# Designing a Nanobody Loop against a PqqD-Family Protein

## The chemical problem

The target is a PqqD-family protein from Mycoplasmatota; the sequence shown may be one domain of it. Its binding site mixes chemistries at close quarters. A strand, Met31 to Leu34, presents nonpolar side chains interrupted by the positive Arg33. Beside it runs a helix on which Phe76 and Val79 are greasy, Asp72 is negative and Lys83 is positive. A binder has to satisfy both the oil and the charge.

Target sequence: MRIKEGYILKDVANQYVVVPIGNEAINFNGMLRLNKTAKLLFEALLEEQEIEDLILLLKENYDISEEDALRDVKDFLTVLESKNILL

The binder is a nanobody, and both chains are numbered sequentially, not by an antibody scheme.

Starting design: EVQLQASGGGFVQPGGSLRLSCAASGATGSPDSAGWFRQAPGKEREFVSAIRLSGRTTHYYADSVKGRFTISRDNSKNTVYLQMNSLRAEDTATYYCAWTYRLSRQVEETYWGQGTQVTVSS

Structure prediction before any mutation:
């Protein structure tokens, strides 16, 4: 799974904001603000990823259980799917 | 999708008052906060006021409007208001409302209204 072309991540005043550009701006009239965990997952998803890759990424960057990492990954993917941002 | 309708702008003399309204509809989640921003021609958009809609209600104001503007809400109508008193020429701008919704613990989304013009002129 991977982020569609036409979404960029900006770090503005210590906030991580996803902005649609080009054709995606026609279909998406909002601005997402991400916390640090979501920012890390979003950046990884600019390239092809499996769920297991994202779980490992969180466990390597945070002191959390695999169960908590899986929940955070699934919650984030659900948001991206609901906004039609994933390929 | 969330739709924001901003209204209440107009022409007023210095020292006058206006009340702006911003109604939200089509929401699929609970709002976290709402607020007002303004932009005069040739200037950057600037913060005016905000209200926290989740948890404890908190009111925020830019220094330039404190004591003159009051933000409030009516949750039964999904509407926030900006009461603008003692208006000055420098308050002339297009006023934009914004509503922020929490999608998850990790992600928030902000929607913007179309704007309403406020003109303060003698």
């Amino acid at each position: 799974m991977r982020i569609k072309e036409g979404y960029i991540l900006k770090d503005v005043a210590n906030q991580y904001v996803v902005v649609p550009i080009g054709n995606e701006a026609i279909n998406f009239n909002g601005m997402l603000r991400l916390n640090k965990t979501a920012k890390l997952l979003f950046e990884a998803l600019l390239e092809e990823q499996e769920i297991e890759d994202l779980i490992l990424l969180l466990k390597e960057n945070y002191d959390i259980s695999e169960e908590d990492a899986l929940r955070d990954v699934k919650d984030f993917l659900t948001v991206l799917e609901s906004k039609n941002i994933l390929l | 999708e969330v739709q924001l309708q901003a209204s209440g702008g107009g022409f007023v003399q210095p020292g006058g008052s206006l009340r702006l309204s911003c109604a939200a509809s089509g929401a699929t989640g609970s709002p976290d906060s709402a607020g007002w921003f303004r932009q005069a021609p040739g200037k950057e958009r600037e913060f005016v006021s905000a209200i926290r809609l989740s948890g404890r209600t908190t009111h925020y104001y830019a220094d330039s409007v404190k004591g003159r503007f009051t933000i409030s809400r009516d949750n039964s109508k999904n509407t926030v208001y900006l009461q603008m008193n003692s208006l000055r020429a420098e308050d002339t701008a297009t006023y934009y409302c914004a509503w922020t919704y929490r999608l998850s613990r990790q992600v928030e989304e902000t929607y913007w209204g179309q704007g309403t013009q406020v003109t303060v002129s003698s």

Its third loop, CDR3, does most of the work. The backbones of binder residues Gln106, Glu108 and Thr110 hydrogen-bond to the backbones of target residues Asn35, Arg33 and Met31. Between them, Val107 lies against Leu32, Leu34, Phe76 and Val79, while Glu108 and Glu109 form salt bridges with Arg33 and Lys83. All structures and outcomes here are computed predictions; no experiment stands behind them.

Each mutant below is built on the best design so far, which at first is the starting design.

## Val107 to Leu, Glu108 to Asp

This mutant carries two neighboring CDR3 substitutions, Val107 to Leu and Glu108 to Asp. Within the binder, the paired change is predicted to decrease affinity for the target, and by a large margin. Val107 sits among the target's Leu32, Leu34, Phe76 and Val79, and Glu108 pairs with Arg33. The model finds no dependable placement for the mutant, so its new contacts cannot be read. Both substitutions preserve chemical character and change size, which suggests that fit matters here, though the two effects are not separated. The starting design remains the best.

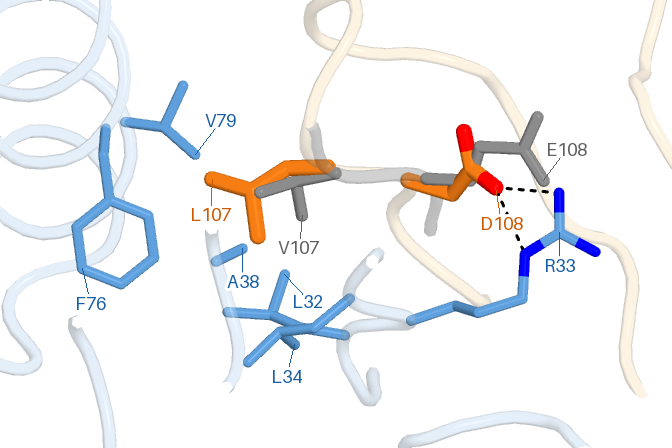
Val107 to Leu and Glu108 to Asp near target residues Leu32, Arg33, Leu34, Phe76 and Val79, with the old side chains gray, the new ones orange and the target's residues blue. The close-ups each come from a single predicted structure, whose polar contacts are dashed; the text follows the consensus of the predictions, so the two can differ.

## Gln106 to Asp, Glu109 to Val

The next mutant combines Gln106 to Asp with Glu109 to Val, both in CDR3. Judged against the starting design, its predicted hold on the target is firmer. Asp106 keeps the backbone bond to Asn35 and adds a side-chain hydrogen bond to that residue, but it gives up Gln106's bonds to the helix backbone at Asp72 and Phe76 and places a negative charge near Asp72. Val109 loses the salt bridge with Lys83 and rests against Phe28 and Leu32. A nonpolar side chain plausibly suits those two neighbors, although the pair cannot be credited separately. This mutant becomes the best design so far.

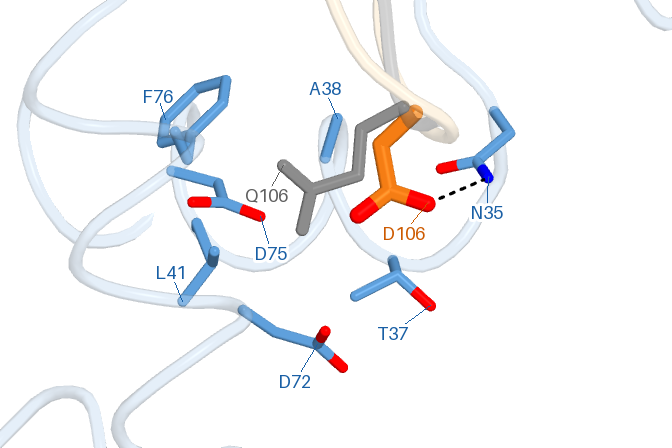
Gln106 to Asp beside target residues Asn35, Thr37, Asp72 and Phe76.

## Asp106 to Tyr, Val109 to Leu

Here the same two positions change again: Asp106 to Tyr and Val109 to Leu. Computationally, this binder is predicted to bind unfavorably compared with the best design so far. Tyr106 keeps the backbone bond to Asn35, exchanges the side-chain bond there for one to Asp72, and touches Thr37 as well. Leu109 reaches Gly30 and Lys83 in addition to Phe28 and Leu32. The visible loss is small: Thr110 no longer rests on Met31. The contacts therefore do not explain the result, and the best design is unchanged.

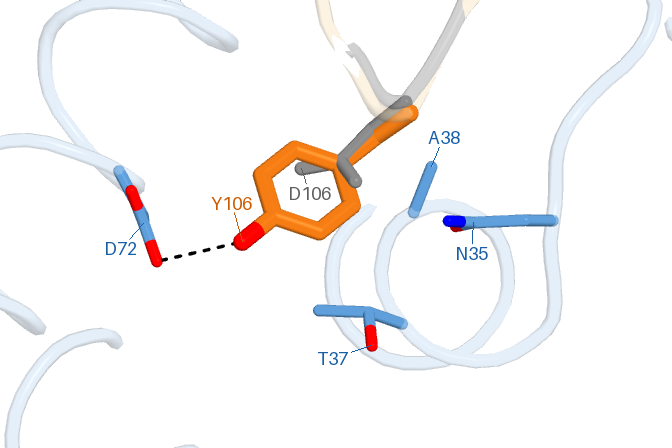
Asp106 to Tyr near target residues Asn35, Thr37, Ala38 and Asp72.

## Asp106 to Ile, Glu108 to Gly, Thr110 to His

Three alternating CDR3 positions change in this mutant: Asp106 to Ile, Glu108 to Gly and Thr110 to His. Within the binder, the triple change is predicted to decrease affinity for the target. All three backbone bonds to the strand survive. Ile106 gains contact with Thr37, Ala38, Asp72 and Phe76 but loses the side-chain bond to Asn35, and Gly108 has no side chain with which to engage Arg33. His110 still lies on Met31. One likely factor is that nonpolar Ile106 offers no hydrogen bond to its polar neighbors, Asn35 and Asp72. The best design stays as it was.

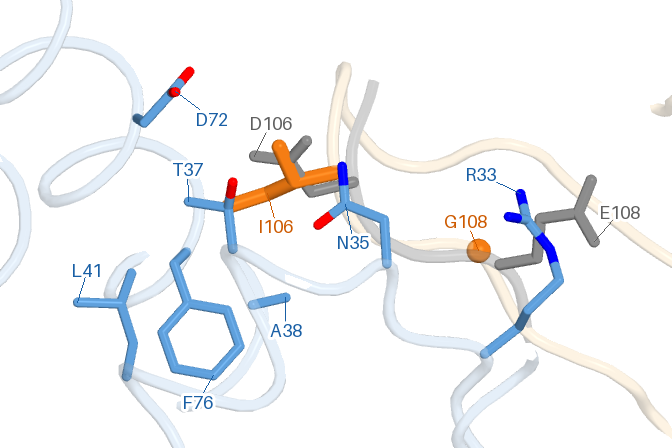
Asp106 to Ile and Glu108 to Gly near target residues Arg33, Asn35, Asp72 and Phe76.

## Val109 to Glu, Thr110 to Asp

This mutant places two acids side by side, Val109 to Glu and Thr110 to Asp. Judged against the best design so far, its predicted hold on the target is neither firmer nor looser. Glu109 recovers the salt bridge with Lys83 but leaves Phe28, while Asp110 keeps its backbone bond to Met31 and trades side-chain contact there for a salt bridge with Arg33. Tyr111 loses its hydrogen bond to Lys83. Gains in opposite-charge pairing may roughly offset the lost contacts. The mutant is not carried forward.

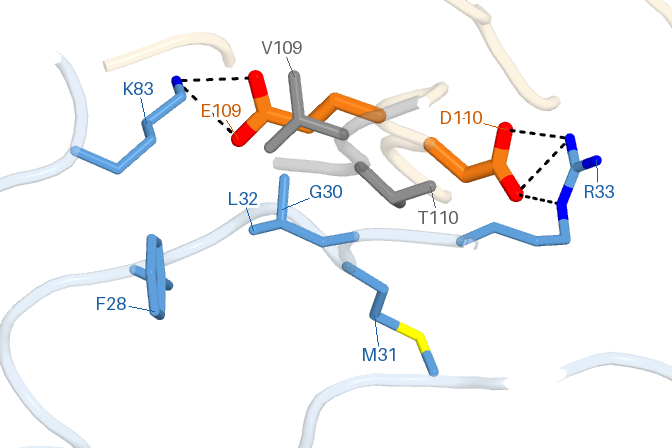
Val109 to Glu and Thr110 to Asp near target residues Phe28, Met31, Arg33 and Lys83.

## Asp106 to His, Glu108 to Tyr, Thr110 to Tyr, Tyr111 to Lys

Four CDR3 substitutions arrive together: Asp106 to His, Glu108 to Tyr, Thr110 to Tyr and Tyr111 to Lys. Computationally, this binder is predicted to bind unfavorably compared with the best design so far. Several contacts look attractive. His106 hydrogen-bonds to both Asn35 and Asp72, Tyr110 bonds to Arg33, and Tyr108 still covers Arg33, though without Glu108's salt bridge. At position 111, however, a hydrogen bond to Lys83 gives way to a second positive charge nearby. That repulsion is a reasonable suspect, not an isolated cause. The best design is retained.

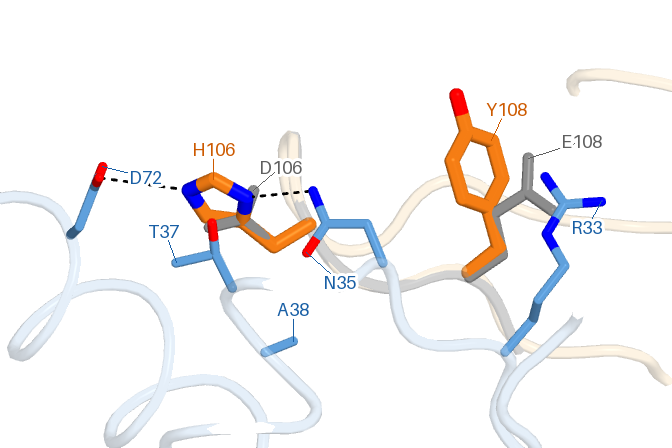
Asp106 to His and Glu108 to Tyr near target residues Arg33, Asn35, Thr37 and Asp72.

## Asp106 to Leu, Val107 to Trp

This mutant pairs Asp106 to Leu with Val107 to Trp. Within the binder, the double change is predicted to decrease affinity for the target, again by a large margin. Asp106 had bonded to Asn35, and Val107 had filled the space beside Leu32, Leu34, Phe76 and Val79. No reliable pose emerges, so what replaces those contacts is unknown. Trp is nonpolar enough for its neighbors but far bulkier than Val, and crowding may contribute. The best design does not change.

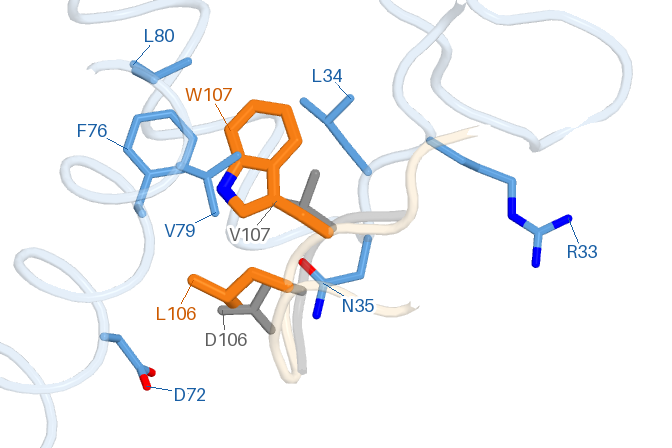
Val107 to Trp and Asp106 to Leu near target residues Leu34, Asn35, Asp72, Phe76 and Val79.

## Asp106 to Thr, Val107 to Tyr, Val109 to Ile, Thr110 to Leu

Four CDR3 positions are replaced: Asp106 to Thr, Val107 to Tyr, Val109 to Ile and Thr110 to Leu. Judged against the best design so far, this mutant's predicted hold on the target is much looser. The original residues span the site, from Asn35 through the nonpolar cluster to Phe28 and Met31, and the model cannot place their replacements with any certainty. Tyr107 brings both bulk and a polar hydroxyl to a nonpolar setting, one possible source of trouble among four. The mutant is set aside.

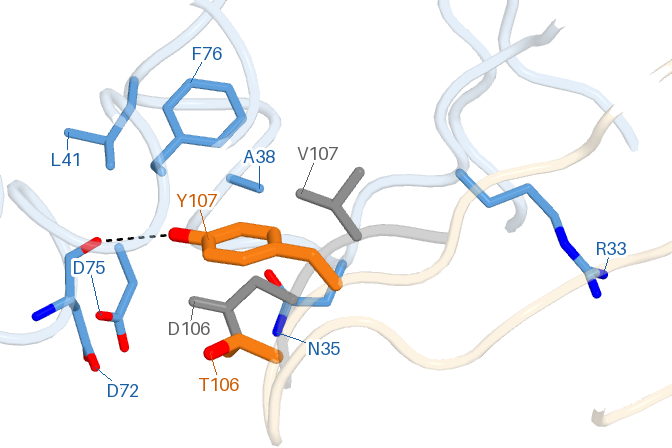
Val107 to Tyr and Asp106 to Thr near target residues Arg33, Asn35, Asp72 and Phe76.

## Leu53 to Trp, Asp106 to Gln, Glu108 to Ile

This mutant joins a CDR2 substitution, Leu53 to Trp, with two in CDR3, Asp106 to Gln and Glu108 to Ile. Computationally, it is predicted to bind favorably compared with the best design so far. Position 53 has no steady target contact before or after. Gln106 gives up the side-chain bond to Asn35 but reaches the helix backbone at Asp72 and Phe76. Ile108 keeps its backbone bond to Arg33 while losing the salt bridge, and Trp112 now meets Asn29 and Gly30. Removing a negative charge from beside Asp72 may help, but no single substitution earns the credit. This is the new best design.

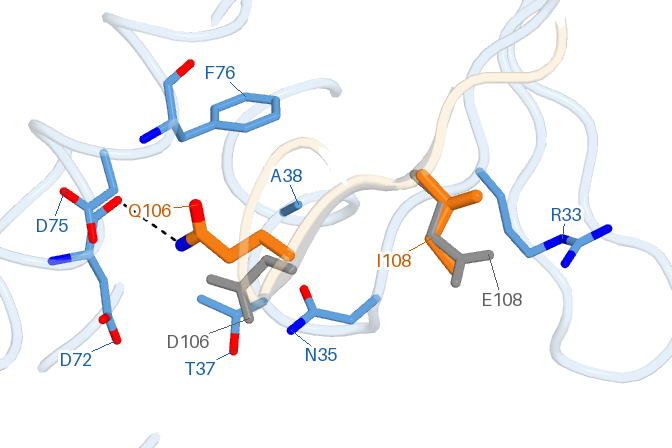
Asp106 to Gln and Glu108 to Ile near target residues Arg33, Asn35, Asp72 and Phe76.

## Leu103 to Ser, Val107 to Thr, Ile108 to Asn, Thr110 to Ser

All four substitutions in this mutant lie in CDR3: Leu103 to Ser, Val107 to Thr, Ile108 to Asn and Thr110 to Ser. Within the binder, the combined change is predicted to decrease affinity for the target greatly. Leu103 had rested on Val79 and Lys83, Val107 on the nonpolar cluster, and Thr110 on Met31. The mutant has no trustworthy pose. Three nonpolar side chains become polar, a poor expected match for Val79 and its greasy neighbors. The best design stands.

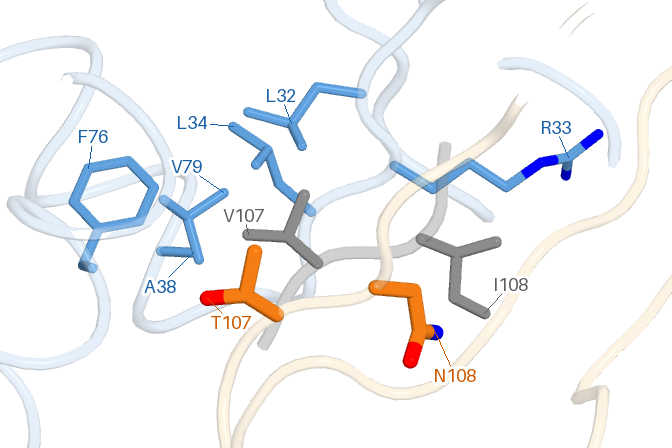
Val107 to Thr and Ile108 to Asn near target residues Leu32, Arg33, Leu34, Phe76 and Val79.

## Ser30 to Pro, Gln106 to Asp, Thr110 to Ile

This mutant changes CDR1 at Ser30 to Pro and CDR3 at Gln106 to Asp and Thr110 to Ile. Judged against the best design so far, its predicted hold on the target is neither firmer nor looser. Position 30 makes no steady contact in either version. Asp106 swaps bonds to the helix backbone for a side-chain bond to Asn35, and Ile110 keeps both the backbone bond and the side-chain contact at Met31. Asp and Gln are both polar, and their different hydrogen bonds may be nearly interchangeable. Gln106 and Thr110 remain in the best design.

## Leu103 to Tyr, Ile108 to Phe, Tyr111 to Ser

Three CDR3 substitutions follow: Leu103 to Tyr, Ile108 to Phe and Tyr111 to Ser. Computationally, this binder is predicted to bind comparably to the best design so far. Tyr103 keeps Leu103's contacts with Val79 and Lys83 and adds a hydrogen bond to Lys83. Phe108 covers Arg33. Ser111, by contrast, loses Phe28 and the bond to Lys83, leaving only faint contact with Asn29 and Gly30. Tyr103's new bond to Lys83 may compensate for the one lost at 111. The best design is unchanged.

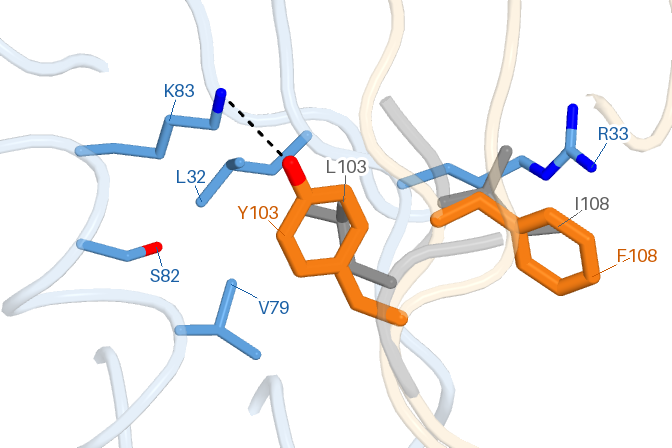
Leu103 to Tyr and Ile108 to Phe near target residues Arg33, Val79 and Lys83.

## Leu103 to His, Val107 to Thr

This mutant contains Leu103 to His and Val107 to Thr. Within the binder, the double change is predicted to decrease affinity for the target by a wide margin. Both original side chains touch Val79, and Val107 also meets Leu32, Leu34 and Phe76. The model again gives no pose worth interpreting. Thr is close to Val in size but carries a hydroxyl, so polarity is a likely objection at 107, with His103 a possible second. The best design stays in place.

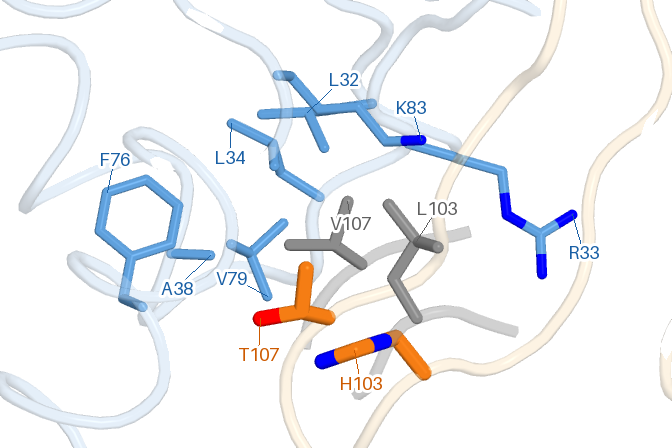
Val107 to Thr and Leu103 to His near target residues Leu32, Leu34, Phe76, Val79 and Lys83.

## Thr57 to Ile, Tyr101 to Trp, Gln106 to Asp, Thr110 to Ile

This mutant combines Thr57 to Ile in CDR2 with Tyr101 to Trp, Gln106 to Asp and Thr110 to Ile in CDR3. Judged against the best design so far, its predicted hold on the target is firmer. Asp106 bonds to Asn35 through backbone and side chain, Ile110 stays on Met31, and Tyr111 gains contact with Asn29 and Gly30. Against this, Arg105 loses its salt bridge with Asp72. The changes at 106 and 110 made little difference alongside Ser30 to Pro, yet positions 57 and 101 show no steady target contact, so the contacts leave the gain largely unexplained. All four substitutions are carried forward.

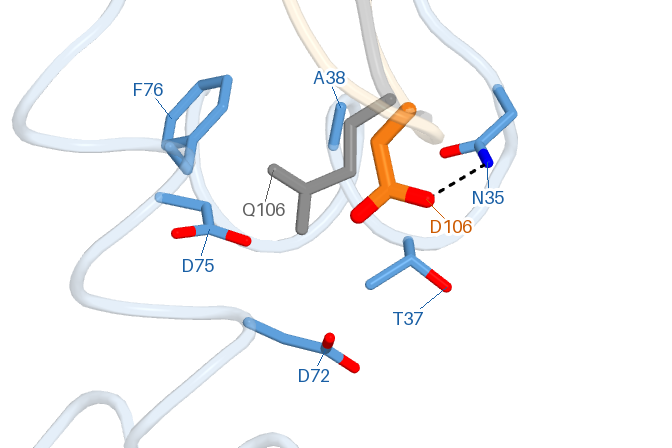
Gln106 to Asp near target residues Asn35, Thr37, Asp72 and Phe76.

## Asp106 to Glu, Ile110 to His

Two CDR3 residues change here, Asp106 to Glu and Ile110 to His. Computationally, this binder is predicted to bind very unfavorably compared with the best design so far. Both backbone bonds to the strand persist, and His110 touches Arg33 as well as Met31. Glu106, however, loses the side-chain bond to Asn35 while its negative charge stays near Asp72. Repulsion without that compensating bond is a plausible cost, though His110 may contribute. The best design keeps Asp106 and Ile110.

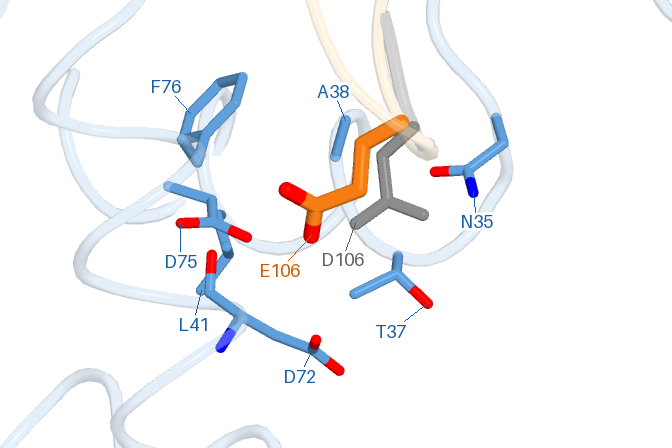
Asp106 to Glu near target residues Asn35, Thr37, Asp72 and Phe76.

## Val107 to Phe, Ile110 to Tyr

This mutant enlarges two CDR3 side chains, Val107 to Phe and Ile110 to Tyr. Within the binder, the double change is predicted to decrease affinity for the target substantially. Phe107 keeps every neighbor of Val107 and adds Ala38 and Leu80, while Tyr110 adds Arg33 to Met31. The contact list thus looks richer, not poorer, and does not account for the outcome. Strain from fitting a larger ring is possible, but the contacts alone cannot show it. The best design is unaltered.

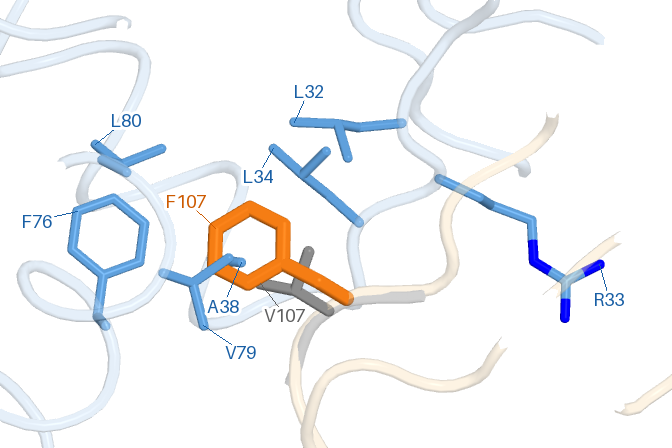
Val107 to Phe near target residues Leu32, Leu34, Ala38, Phe76, Val79 and Leu80.

## Asp106 to Gly, Val107 to Tyr, Val109 to Tyr, Tyr111 to Leu

Four CDR3 substitutions are made at once: Asp106 to Gly, Val107 to Tyr, Val109 to Tyr and Tyr111 to Leu. Judged against the best design so far, the mutant's predicted hold on the target is far looser. The replaced side chains had bonded to Asn35 and Lys83 and covered the nonpolar cluster, Phe28 and Leu32. No firm pose replaces them. Two small valines become large tyrosines, so excess bulk is one candidate explanation. The mutant is not adopted.

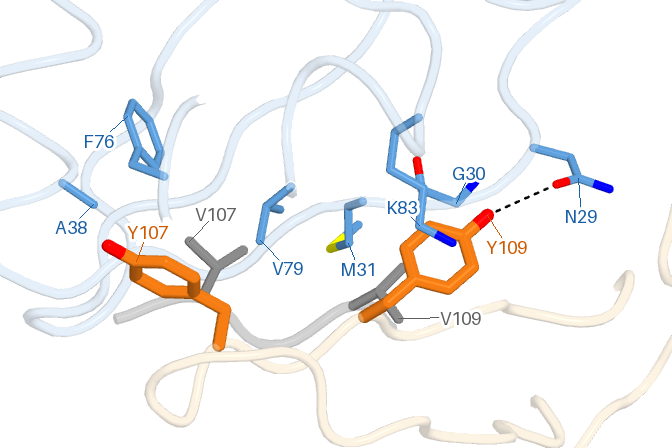
Val107 to Tyr and Val109 to Tyr near target residues Gly30, Met31, Phe76, Val79 and Lys83.

## Ser104 to Gln, Arg105 to Pro, Ile108 to Val, Tyr111 to Leu

This CDR3 mutant carries Ser104 to Gln, Arg105 to Pro, Ile108 to Val and Tyr111 to Leu. Computationally, it is predicted to bind far less favorably than the best design so far. Ser104 and Arg105 make only light contact, with Val79 and with Asn35 and Asp72 respectively. Tyr111 does more, touching Phe28, Asn29 and Gly30 and hydrogen-bonding to Lys83. The mutant's own pose is unreliable. Leu111 cannot supply that hydrogen bond, which may be part of the loss. The best design remains.

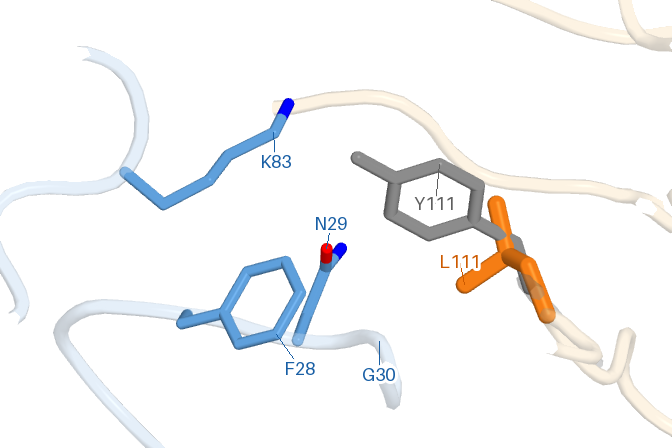
Tyr111 to Leu near target residues Phe28, Asn29, Gly30 and Lys83, with the mutant laid onto the earlier design's pose.

## Ser104 to Phe, Ile110 to Leu

This mutant pairs Ser104 to Phe with Ile110 to Leu, both in CDR3. Within the binder, the double change is predicted to decrease affinity for the target by a large margin. Ser104 only grazes Val79, while Ile110 rests on Met31 and shares a backbone bond with it. The new placement is too uncertain to interpret. Leu matches Ile in size and polarity, so neither explains a fault at 110; the much larger Phe104 may matter more. The best design is kept.

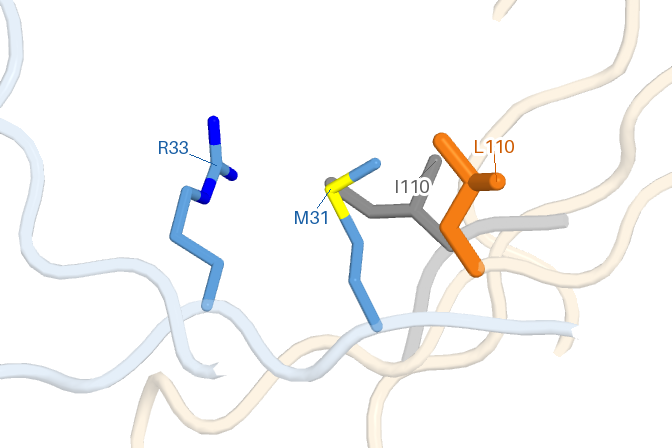
Ile110 to Leu near target residues Met31 and Arg33.

## The best design overall

The best design overall is the mutant that introduced Thr57 to Ile, Tyr101 to Trp, Gln106 to Asp and Thr110 to Ile, on top of the earlier Leu53 to Trp, Glu108 to Ile and Glu109 to Val. Its predicted hold on the target is far firmer than the starting design's, and its modelled interface is confident.

Final design: EVQLQASGGGFVQPGGSLRLSCAASGATGSPDSAGWFRQAPGKEREFVSAIRWSGRITHYYADSVKGRFTISRDNSKNTVYLQMNSLRAEDTATYYCAWTWRLSRDVIVIYWGQGTQVTVSS

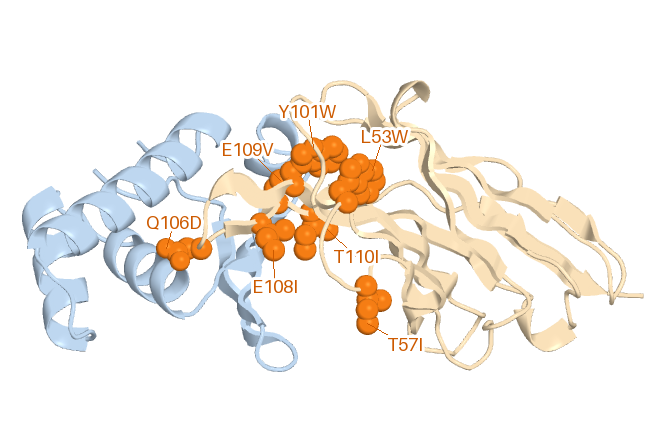
The whole final complex, with the target pale blue, the binder pale orange and the side chains that differ from the start shown as orange spheres.

## What this target wants from a binder

The predictions favor a CDR3 that pairs its backbone with the target strand, through positions 106, 108 and 110, and sets a small nonpolar side chain between them. That side chain is Val107, against Leu32, Leu34, Phe76 and Val79. Every mutant that replaces it, with Leu, Thr, Phe, Tyr or Trp, is predicted to be far weaker, though always in company with another change.

Position 106 favors a polar side chain of the right length: Asp, bonding to Asn35, or Gln, bonding to the helix. Glu, though also acidic, fares badly in its one trial. Position 108 does not depend on its salt bridge with Arg33, since Ile appears in improved designs and Phe is tolerated. Position 109 does well with Val, and Glu can stand in by pairing with Lys83. At 110, Thr and Ile both serve against Met31, while both mutants with Leu there do poorly.

Near Lys83, Tyr111 offers a hydrogen bond and contact with the Phe28 to Gly30 loop. Ser is tolerated there when Tyr103 reaches Lys83 instead; Lys and Leu appear only in weaker mutants. At 103, Leu or Tyr is favored over Ser or His.

The predictions therefore advise against bulk or polarity at 107, added positive charge beside Lys83, and judging a design by the richness of its contacts alone. Because every mutant changes more than one residue, these preferences are best read as strong hints at 107 and more tentative ones elsewhere.